How does an antibody grip a largely helical surface where acidic and basic side chains sit close together, mixed with patches of hydrophobic ones? Any charge it brings may meet both a partner and a rival. That is the problem posed by this site on a DUF494 family protein from Vibrio.

Target: MMYAELIDMDDFMLVMTRLGITTDERRDFEYVTSRIEQWLNEASEKDSREFWQTIDDIEEDGILLPDVENIILWSRKLPMAS

Starting antibody Fv: VH: QVQLQESGPGLVKPSETLSLTCTVSGGSISSEGRLWGWIRQPPGKGLEWIGSISHSGSTYYNPSLKSRVTISVDTSKNQFSLKMNSMTAADTAVYYCARAYLYYLPKPGRYELSHFRYWGQGTLVTVSS VL: QSALTQPPSVSGAPGQRVAISCTGSSASISEDNDVHWYQQLPRTAPKLLIYGDSRRSSGVPDRFSGSQSGTSASLVITGLQPEDEADYFCQSFDTSLKAAVFGTGTKVTVL

The predicted pose of the binder on its target:
Amino acid sequence: MMYAELIDMDDFMLVMTRLGITTDERRDFEYVTSRIEQWLNEASEKDSREFWQTIDDIEEDGILLPDVENIILWSRKLPMAS
Amino acid sequence: QVQLQESGPGLVKPSETLSLTCTVSGGSISSEGRLWGWIRQPPGKGLEWIGSISHSGSTYYNPSLKSRVTISVDTSKNQFSLKMNSMTAADTAVYYCARAYLYYLPKPGRYELSHFRYWGQGTLVTVSS
Amino acid sequence: QSALTQPPSVSGAPGQRVAISCTGSSASISEDNDVHWYQQLPRTAPKLLIYGDSRRSSGVPDRFSGSQSGTSASLVITGLQPEDEADYFCQSFDTSLKAAVFGTGTKVTVL
Repeated sequence: MMYAELIDMDDFMLVMTRLGITTDERRDFEYVTSRIEQWLNEASEKDSREFWQTIDDIEEDGILLPDVENIILWSRKLPMAS
Repeated sequence: QVQLQESGPGLVKPSETLSLTCTVSGGSISSEGRLWGWIRQPPGKGLEWIGSISHSGSTYYNPSLKSRVTISVDTSKNQFSLKMNSMTAADTAVYYCARAYLYYLPKPGRYELSHFRYWGQGTLVTVSS
Repeated sequence: QSALTQPPSVSGAPGQRVAISCTGSSASISEDNDVHWYQQLPRTAPKLLIYGDSRRSSGVPDRFSGSQSGTSASLVITGLQPEDEADYFCQSFDTSLKAAVFGTGTKVTVL
């Protein structure tokens, strides 16, 4: 675990903001996941790939607090609706 | 850290079926957004993707090999497997298992296999009479 | 038929810059496709080097960089070192074949 960094909700929200996902400073699960879903549905192919690559980096390089981990897990399940 | 290891016979007779298993450790095969894949490399040549499978059993195959390839997953054993029918000398290669990502791109409405982050050590399979 | 085209070999002296091209079709490399790069040391498995055109995998030094333009991608190694002597493969997803496709491979020789 030499390179693992703890990723809390503040770290995650900063990453989301840099991707262009605005959350109006709200951090509750239902609001953040709805904003991610709305953003992904409107995102270009390039922006969608940047989102997933960024999520991949967070999961591979960090230790996620449970609330961040839950948001990411929910986001990956979005395609399962079909 | 996720680790993958191939197992199976190193020698297969012509026309027989290759059967390989990949054991996953340091992570769960049931992880969302992942694909578990097989890639081969004939000696001194390049890499060829064979196919991939998700933990839910969705399969993606190289069209040129699809007619003779079956990939399966056993989540209880944290393993996935390759079967390839009708082996010939041209199928002699190092066979790798590897983990990739599966992205859903909502705008075009399609799935896309991305990069392979973790690879097994590879196992040489020789097809010889 | 389904391979991305790479030069068979490139070489450079220690400290020099080498570049490896990877050429595909509009279905395999485009503004809407990403290209990934792997390093394969002798008798070892490939190792992810660059993904998403230009993102370095963890532990990869910044003398490795990737870029993509049109139907081509490029891997650049600056400050070439003896340990960089390896085979290098590009990879993308071909949207027409719905398949992962790899490049033909490039052997980098350090002189």

All structures and binding effects here come from computer prediction, not laboratory measurement. Residues are numbered sequentially along each chain, not by an antibody convention. Each variant is built on, and compared with, the best design so far, called the template.

## Position 108

Heavy-chain Pro108, in CDR-H3, rests against target Glu45. Does changing proline 108 to glycine make the predicted association less stable?

No, it becomes more stable, and this variant becomes the template. Gly108 hardly reaches Glu45, but heavy-chain Pro106 now meets target Asn41. A more flexible backbone may let the loop settle better.

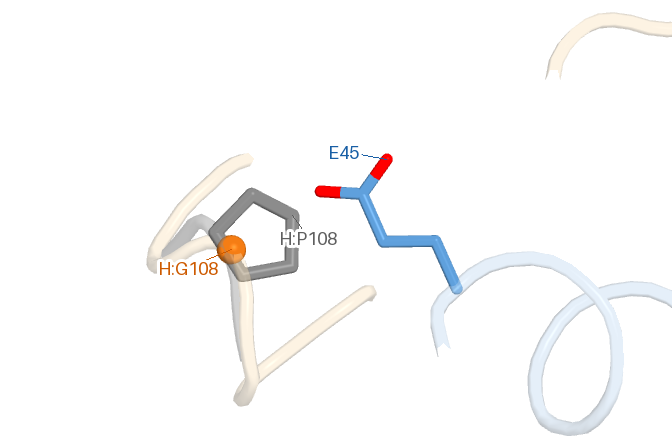
Heavy-chain proline 108 to glycine beside Glu45, with the old side chain gray, the new one orange and target residues blue. Throughout, dashed lines are the polar contacts of just the one model drawn; the discussion ignores those that don't recur across predictions.

## Positions 104 and 32

Heavy-chain Tyr104 lies against target Trp52, Leu78 and Pro79, with a backbone hydrogen bond to Trp52. Light-chain Asp32 makes a backbone hydrogen bond to target Arg49. Does changing tyrosine 104 to tryptophan and aspartate 32 to asparagine weaken or strengthen predicted association?

It strengthens it, and both substitutions are kept. The backbone bonds persist, Trp104 contacts Pro79, and light-chain Asp34 gains contact with Arg49. The larger ring may suit this hydrophobic patch, though this variant cannot separate the two effects.

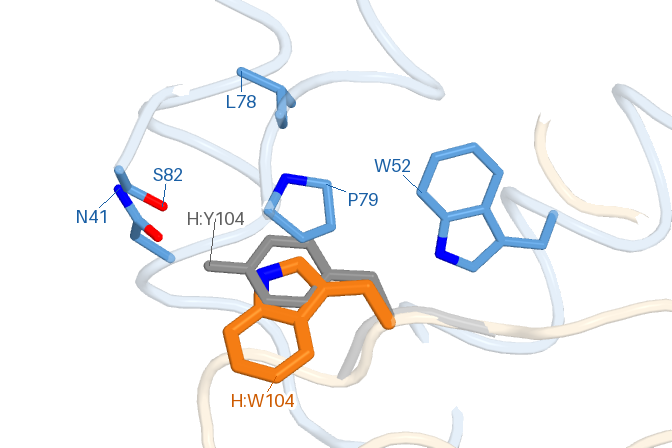
Heavy-chain tyrosine 104 to tryptophan, with target Trp52, Leu78 and Pro79.

## Positions 101 and 108

Heavy-chain Tyr101 contacts target Asp56 and hydrogen-bonds to Glu60, while heavy-chain Gly108 grazes target Glu45. If we change tyrosine 101 to phenylalanine and glycine 108 to aspartate, does predicted binding go down?

Yes, it drops sharply, so the template stays. Phe101 cannot make the hydrogen bond, and Asp108 presses a negative charge against Glu45. Either could contribute.

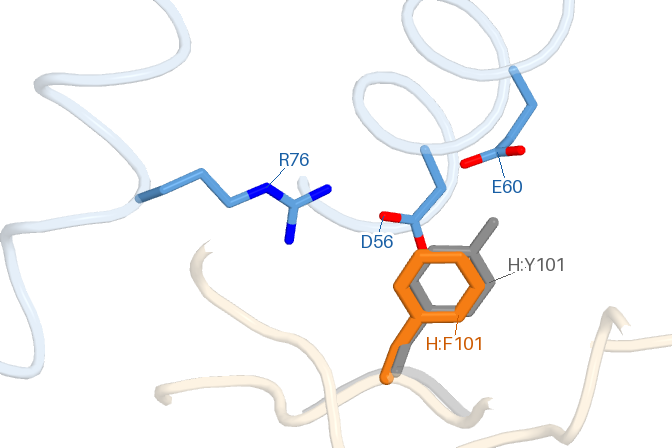
Heavy-chain tyrosine 101 to phenylalanine, with target Asp56, Glu60 and Arg76.

## Position 33

Heavy-chain Gly33, in CDR-H1, only brushes target Arg76. Does changing glycine 33 to aspartate destabilize the modelled complex?

Yes, it is less stable, and the substitution is dropped. Asp33 forms a salt bridge with Arg76, but neighboring heavy-chain Glu32 loses its packing on target Leu73 and Arg76. The new pair seems to cost more than it supplies.

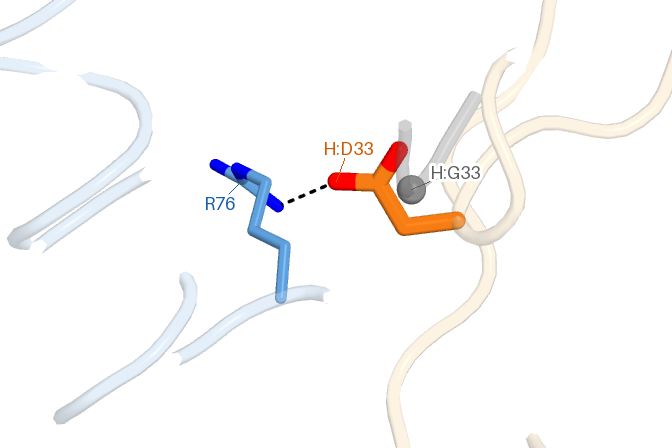
Heavy-chain glycine 33 to aspartate beside target Arg76.

## Position 105

Heavy-chain Leu105 sits against target Glu45, Ser48 and Arg49. Does changing leucine 105 to isoleucine weaken or strengthen computed association?

It strengthens it, giving a new template. Ile105 retains Glu45 and Ser48 but leaves Arg49, while heavy-chain Trp104 reaches target Leu78 and heavy-chain Lys107 reaches Glu45. Branching nearer the backbone may position these neighbors better.

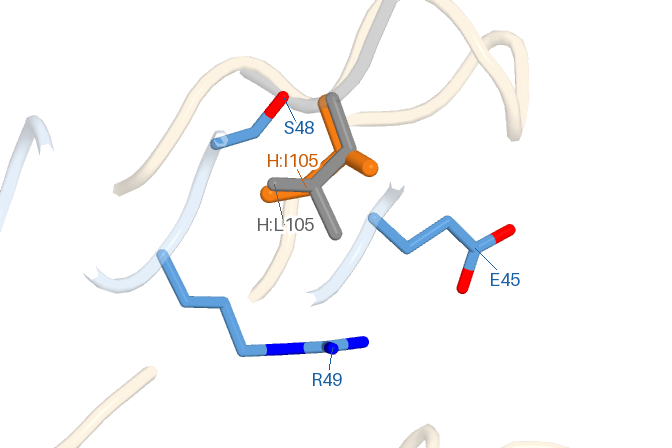
Heavy-chain leucine 105 to isoleucine, with target Glu45, Ser48 and Arg49.

## Positions 113, 118 and 55

Heavy-chain Leu113 has no lasting target contact, and heavy-chain Tyr118 hydrogen-bonds to target Glu60. Light-chain Arg55 forms salt bridges with target Glu50 and Asp57 and hydrogen bonds with Gln53 and Thr54. If we change leucine 113 to glutamine, tyrosine 118 to arginine and arginine 55 to asparagine, does predicted binding fall?

No, it rises, and all three carry forward. Gln113 stays clear of the target, and Asn55 only skims Gln53. Arg118 forms a salt bridge with Glu60, light-chain Asp34 forms one with target Arg49, and heavy-chain Tyr101 gains contact with target Arg76. No single substitution can take the credit, but the Arg55 network appears dispensable here.

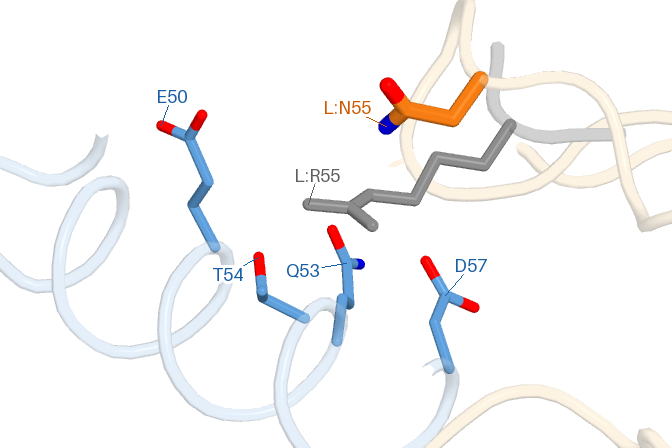
Light-chain arginine 55 to asparagine, with target Glu50, Gln53, Thr54 and Asp57.

## Position 103

Heavy-chain Tyr103 nestles among target Arg49, Trp52, Gln53 and Asp56, hydrogen-bonding to Asp56. Does changing tyrosine 103 to leucine make the predicted association less stable?

Yes, much less, and tyrosine stays. Leu103 keeps Arg49 and Trp52 but loses Gln53 and Asp56. It probably lacks the reach and polar tip this spot needs.

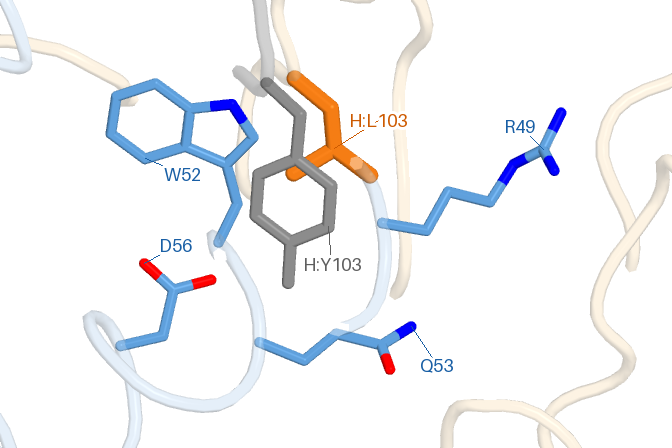
Heavy-chain tyrosine 103 to leucine, with target Arg49, Trp52, Gln53 and Asp56.

## Positions 101 and 118

Heavy-chain Tyr101 spans target Asp56, Arg76 and Glu60, and heavy-chain Arg118 pairs with Glu60. Does changing tyrosine 101 to glycine and arginine 118 to tyrosine weaken or strengthen predicted association?

It weakens it greatly, and neither is kept. No reliable bound arrangement emerges. Earlier templates accommodated Tyr118, so the missing ring at 101 is the likelier cause.

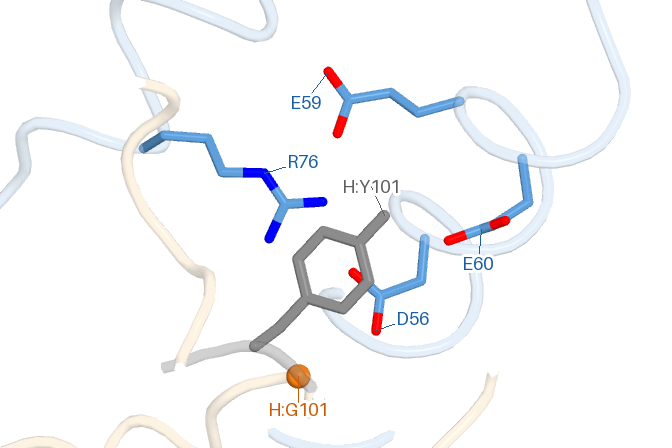
Heavy-chain tyrosine 101 to glycine, overlaid on the template's pose near target Asp56, Glu60 and Arg76.

## Positions 103 and 117

Heavy-chain Tyr103 hydrogen-bonds to target Asp56, and heavy-chain Arg117 forms salt bridges with Asp56 and Asp57. If we change tyrosine 103 to arginine and arginine 117 to serine, does expected binding go down?

Yes, steeply, so the template stands. The antibody's placement becomes uncertain. Losing both ring packing and charge pairing could explain this, but their shares are unknown.

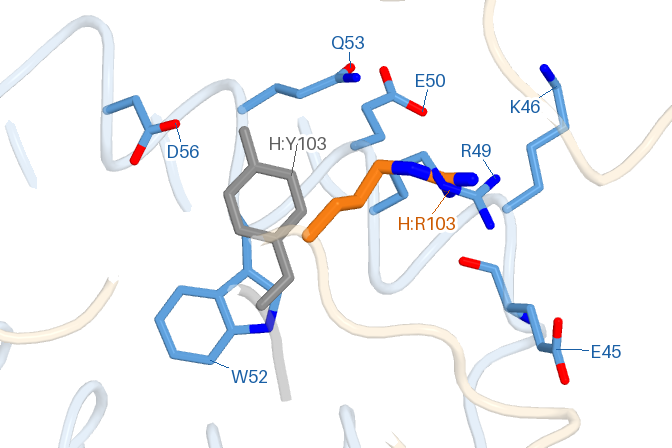
Heavy-chain tyrosine 103 to arginine, overlaid on the template's pose near target Arg49, Trp52, Gln53 and Asp56.

## Positions 34 and 112

Heavy-chain Arg34 pairs with target Glu59, though it lies near the like-charged Arg76. Heavy-chain Glu112 pairs with target Arg49. Does changing arginine 34 to phenylalanine and glutamate 112 to glutamine destabilize the modelled complex?

Yes, severely, and both are discarded. The prediction settles on no dependable pose. Neither replacement can form a salt bridge, which plausibly outweighs any relief from repulsion.

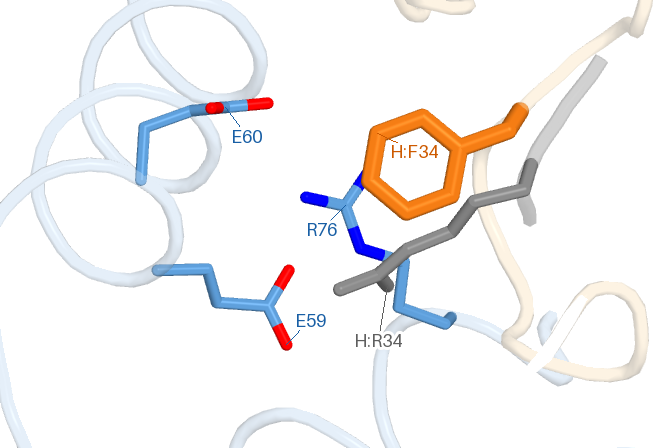
Heavy-chain arginine 34 to phenylalanine, overlaid on the template's pose near target Glu59, Glu60 and Arg76.

## Positions 106 and 111

Heavy-chain Pro106 touches target Leu40 and Asn41. Heavy-chain Tyr111 rests on target Pro79 and hydrogen-bonds to the backbone of Leu78. Does changing proline 106 to threonine and tyrosine 111 to arginine weaken or strengthen computed association?

It weakens it markedly, leaving the template unchanged. Without a trustworthy pose, contacts cannot explain the result. More polar side chains may suit these hydrophobic patches poorly.

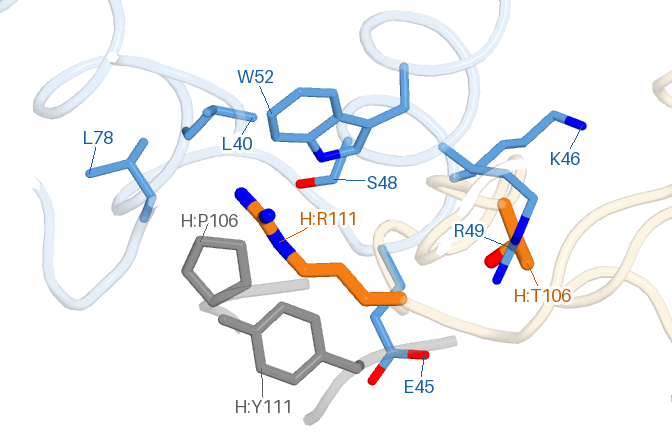
Heavy-chain proline 106 to threonine and tyrosine 111 to arginine, overlaid on the template's pose near target Leu40, Trp52 and Leu78.

## Position 104

Heavy-chain Trp104 covers target Leu78 and Pro79. If we change tryptophan 104 back to tyrosine, does predicted binding fall?

Yes, it drops, and tryptophan stays. Tyr104 keeps the backbone bond to target Trp52 and packs against Trp52 and Pro79, but misses Leu78. This isolated substitution supports tryptophan's advantage, perhaps owing to its broader ring.

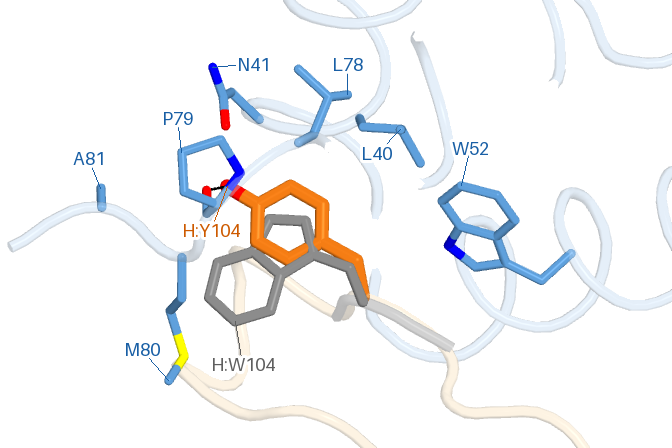
Heavy-chain tryptophan 104 to tyrosine, with target Trp52, Leu78 and Pro79.

## Positions 103 and 118

Heavy-chain Tyr103 bonds to target Asp56 through its hydroxyl, and heavy-chain Arg118 pairs with target Glu60. Does changing tyrosine 103 to phenylalanine and arginine 118 to tyrosine make the predicted association less stable?

Yes, far less, and neither is retained. Phe103 still contacts target Arg49, Trp52 and Gln53 but loses Asp56, while Tyr118 trades the salt bridge for a hydrogen bond. Together with the leucine result, this suggests that the hydroxyl at 103 matters, although position 118 may share the cost.

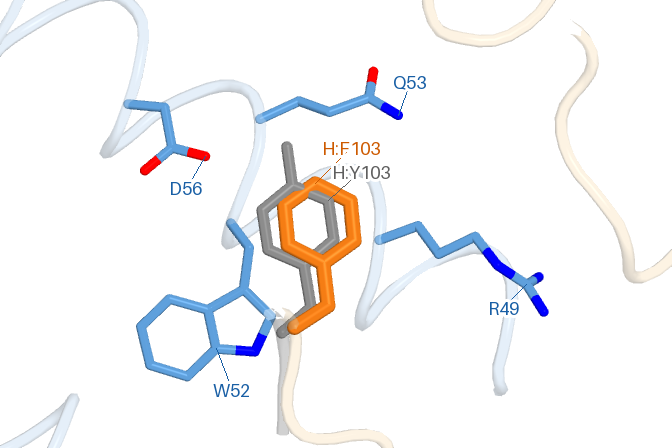
Heavy-chain tyrosine 103 to phenylalanine, with target Arg49, Trp52, Gln53 and Asp56.

## Position 31

Light-chain Glu31 makes no persistent contact with the target. Does changing glutamate 31 to glutamine weaken or strengthen predicted association?

It does neither appreciably, so the template stays. Gln31 also stays off the target, and the charge here seems to matter little.

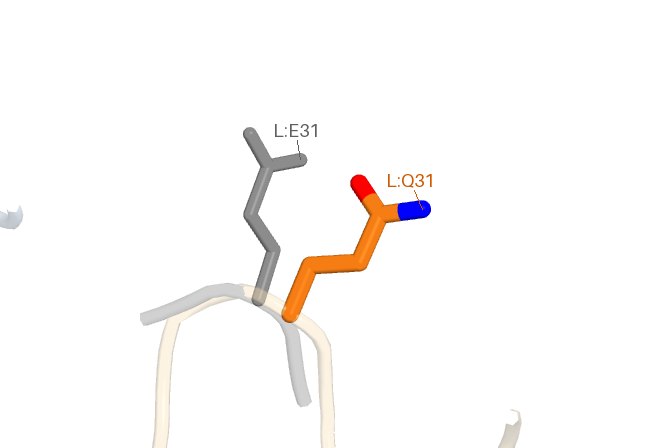
Light-chain glutamate 31 to glutamine, with no target residue near enough to draw.

## Positions 101, 118 and 51

Heavy-chain Tyr101 and Arg118 both engage target Glu60. Light-chain Tyr51, in the framework, touches target Gln53 and hydrogen-bonds to Asp57. If we change tyrosine 101 to phenylalanine, arginine 118 to lysine and tyrosine 51 to tryptophan, does expected binding go down?

No, it holds about steady, and the template is retained. Phe101 still packs against target Asp56 and Arg76, Lys118 scarcely reaches Glu60, and Trp51 keeps only Gln53. Heavy-chain Tyr103 gains a hydrogen bond to Gln53, and heavy-chain Trp104 gains packing on target Trp52, perhaps offsetting the losses. Since Phe101 is tolerated here, Asp108 becomes the stronger suspect in their earlier pairing.

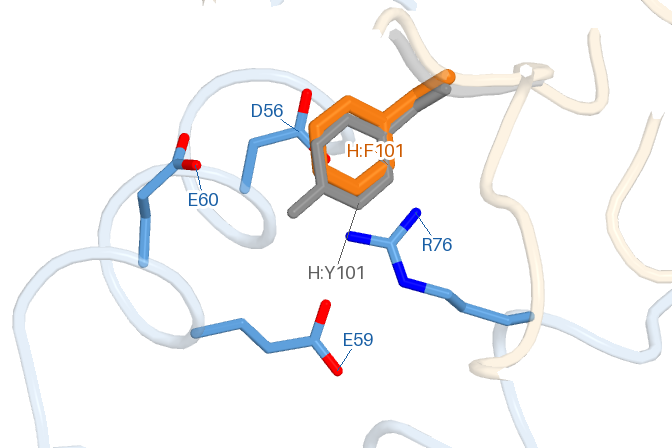
Heavy-chain tyrosine 101 to phenylalanine, with target Asp56, Glu60 and Arg76.

## What the target wants

The best design is the sixth variant, predicted to bind far better than the starting antibody and with a confidently modelled interface. It carries heavy-chain Trp104, Ile105, Gly108, Gln113 and Arg118, plus light-chain Asn32 and Asn55.

Final design: VH: QVQLQESGPGLVKPSETLSLTCTVSGGSISSEGRLWGWIRQPPGKGLEWIGSISHSGSTYYNPSLKSRVTISVDTSKNQFSLKMNSMTAADTAVYYCARAYLYWIPKGGRYEQSHFRRWGQGTLVTVSS VL: QSALTQPPSVSGAPGQRVAISCTGSSASISENNDVHWYQQLPRTAPKLLIYGDSNRSSGVPDRFSGSQSGTSASLVITGLQPEDEADYFCQSFDTSLKAAVFGTGTKVTVL

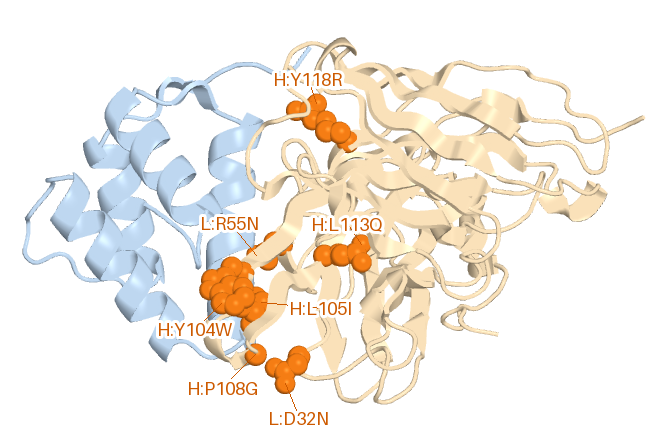
The whole final complex, with the target pale blue, the antibody pale orange and side chains that differ from the start as orange spheres.

The predictions favor an interface carried mainly by CDR-H3. On the heavy chain, they prefer tyrosine at 103 to reach target Asp56, tryptophan at 104 over target Leu78 and Pro79, an aromatic ring at 101, isoleucine at 105 and glycine at 108.

Around this core, they favor keeping heavy-chain Arg34, Arg117 and Arg118 facing the target's acidic stretch from Asp56 to Glu60, heavy-chain Glu112 opposite target Arg49, and heavy-chain Pro106 and Tyr111 on the hydrophobic patches. These positions were changed only in combinations, so their individual importance is less certain.

They disfavor replacing Tyr103, removing the ring at 101, putting aspartate at heavy-chain 33 and, probably, placing an acid beside target Glu45. An extra salt bridge is no guarantee of better predicted binding when the packing around it suffers.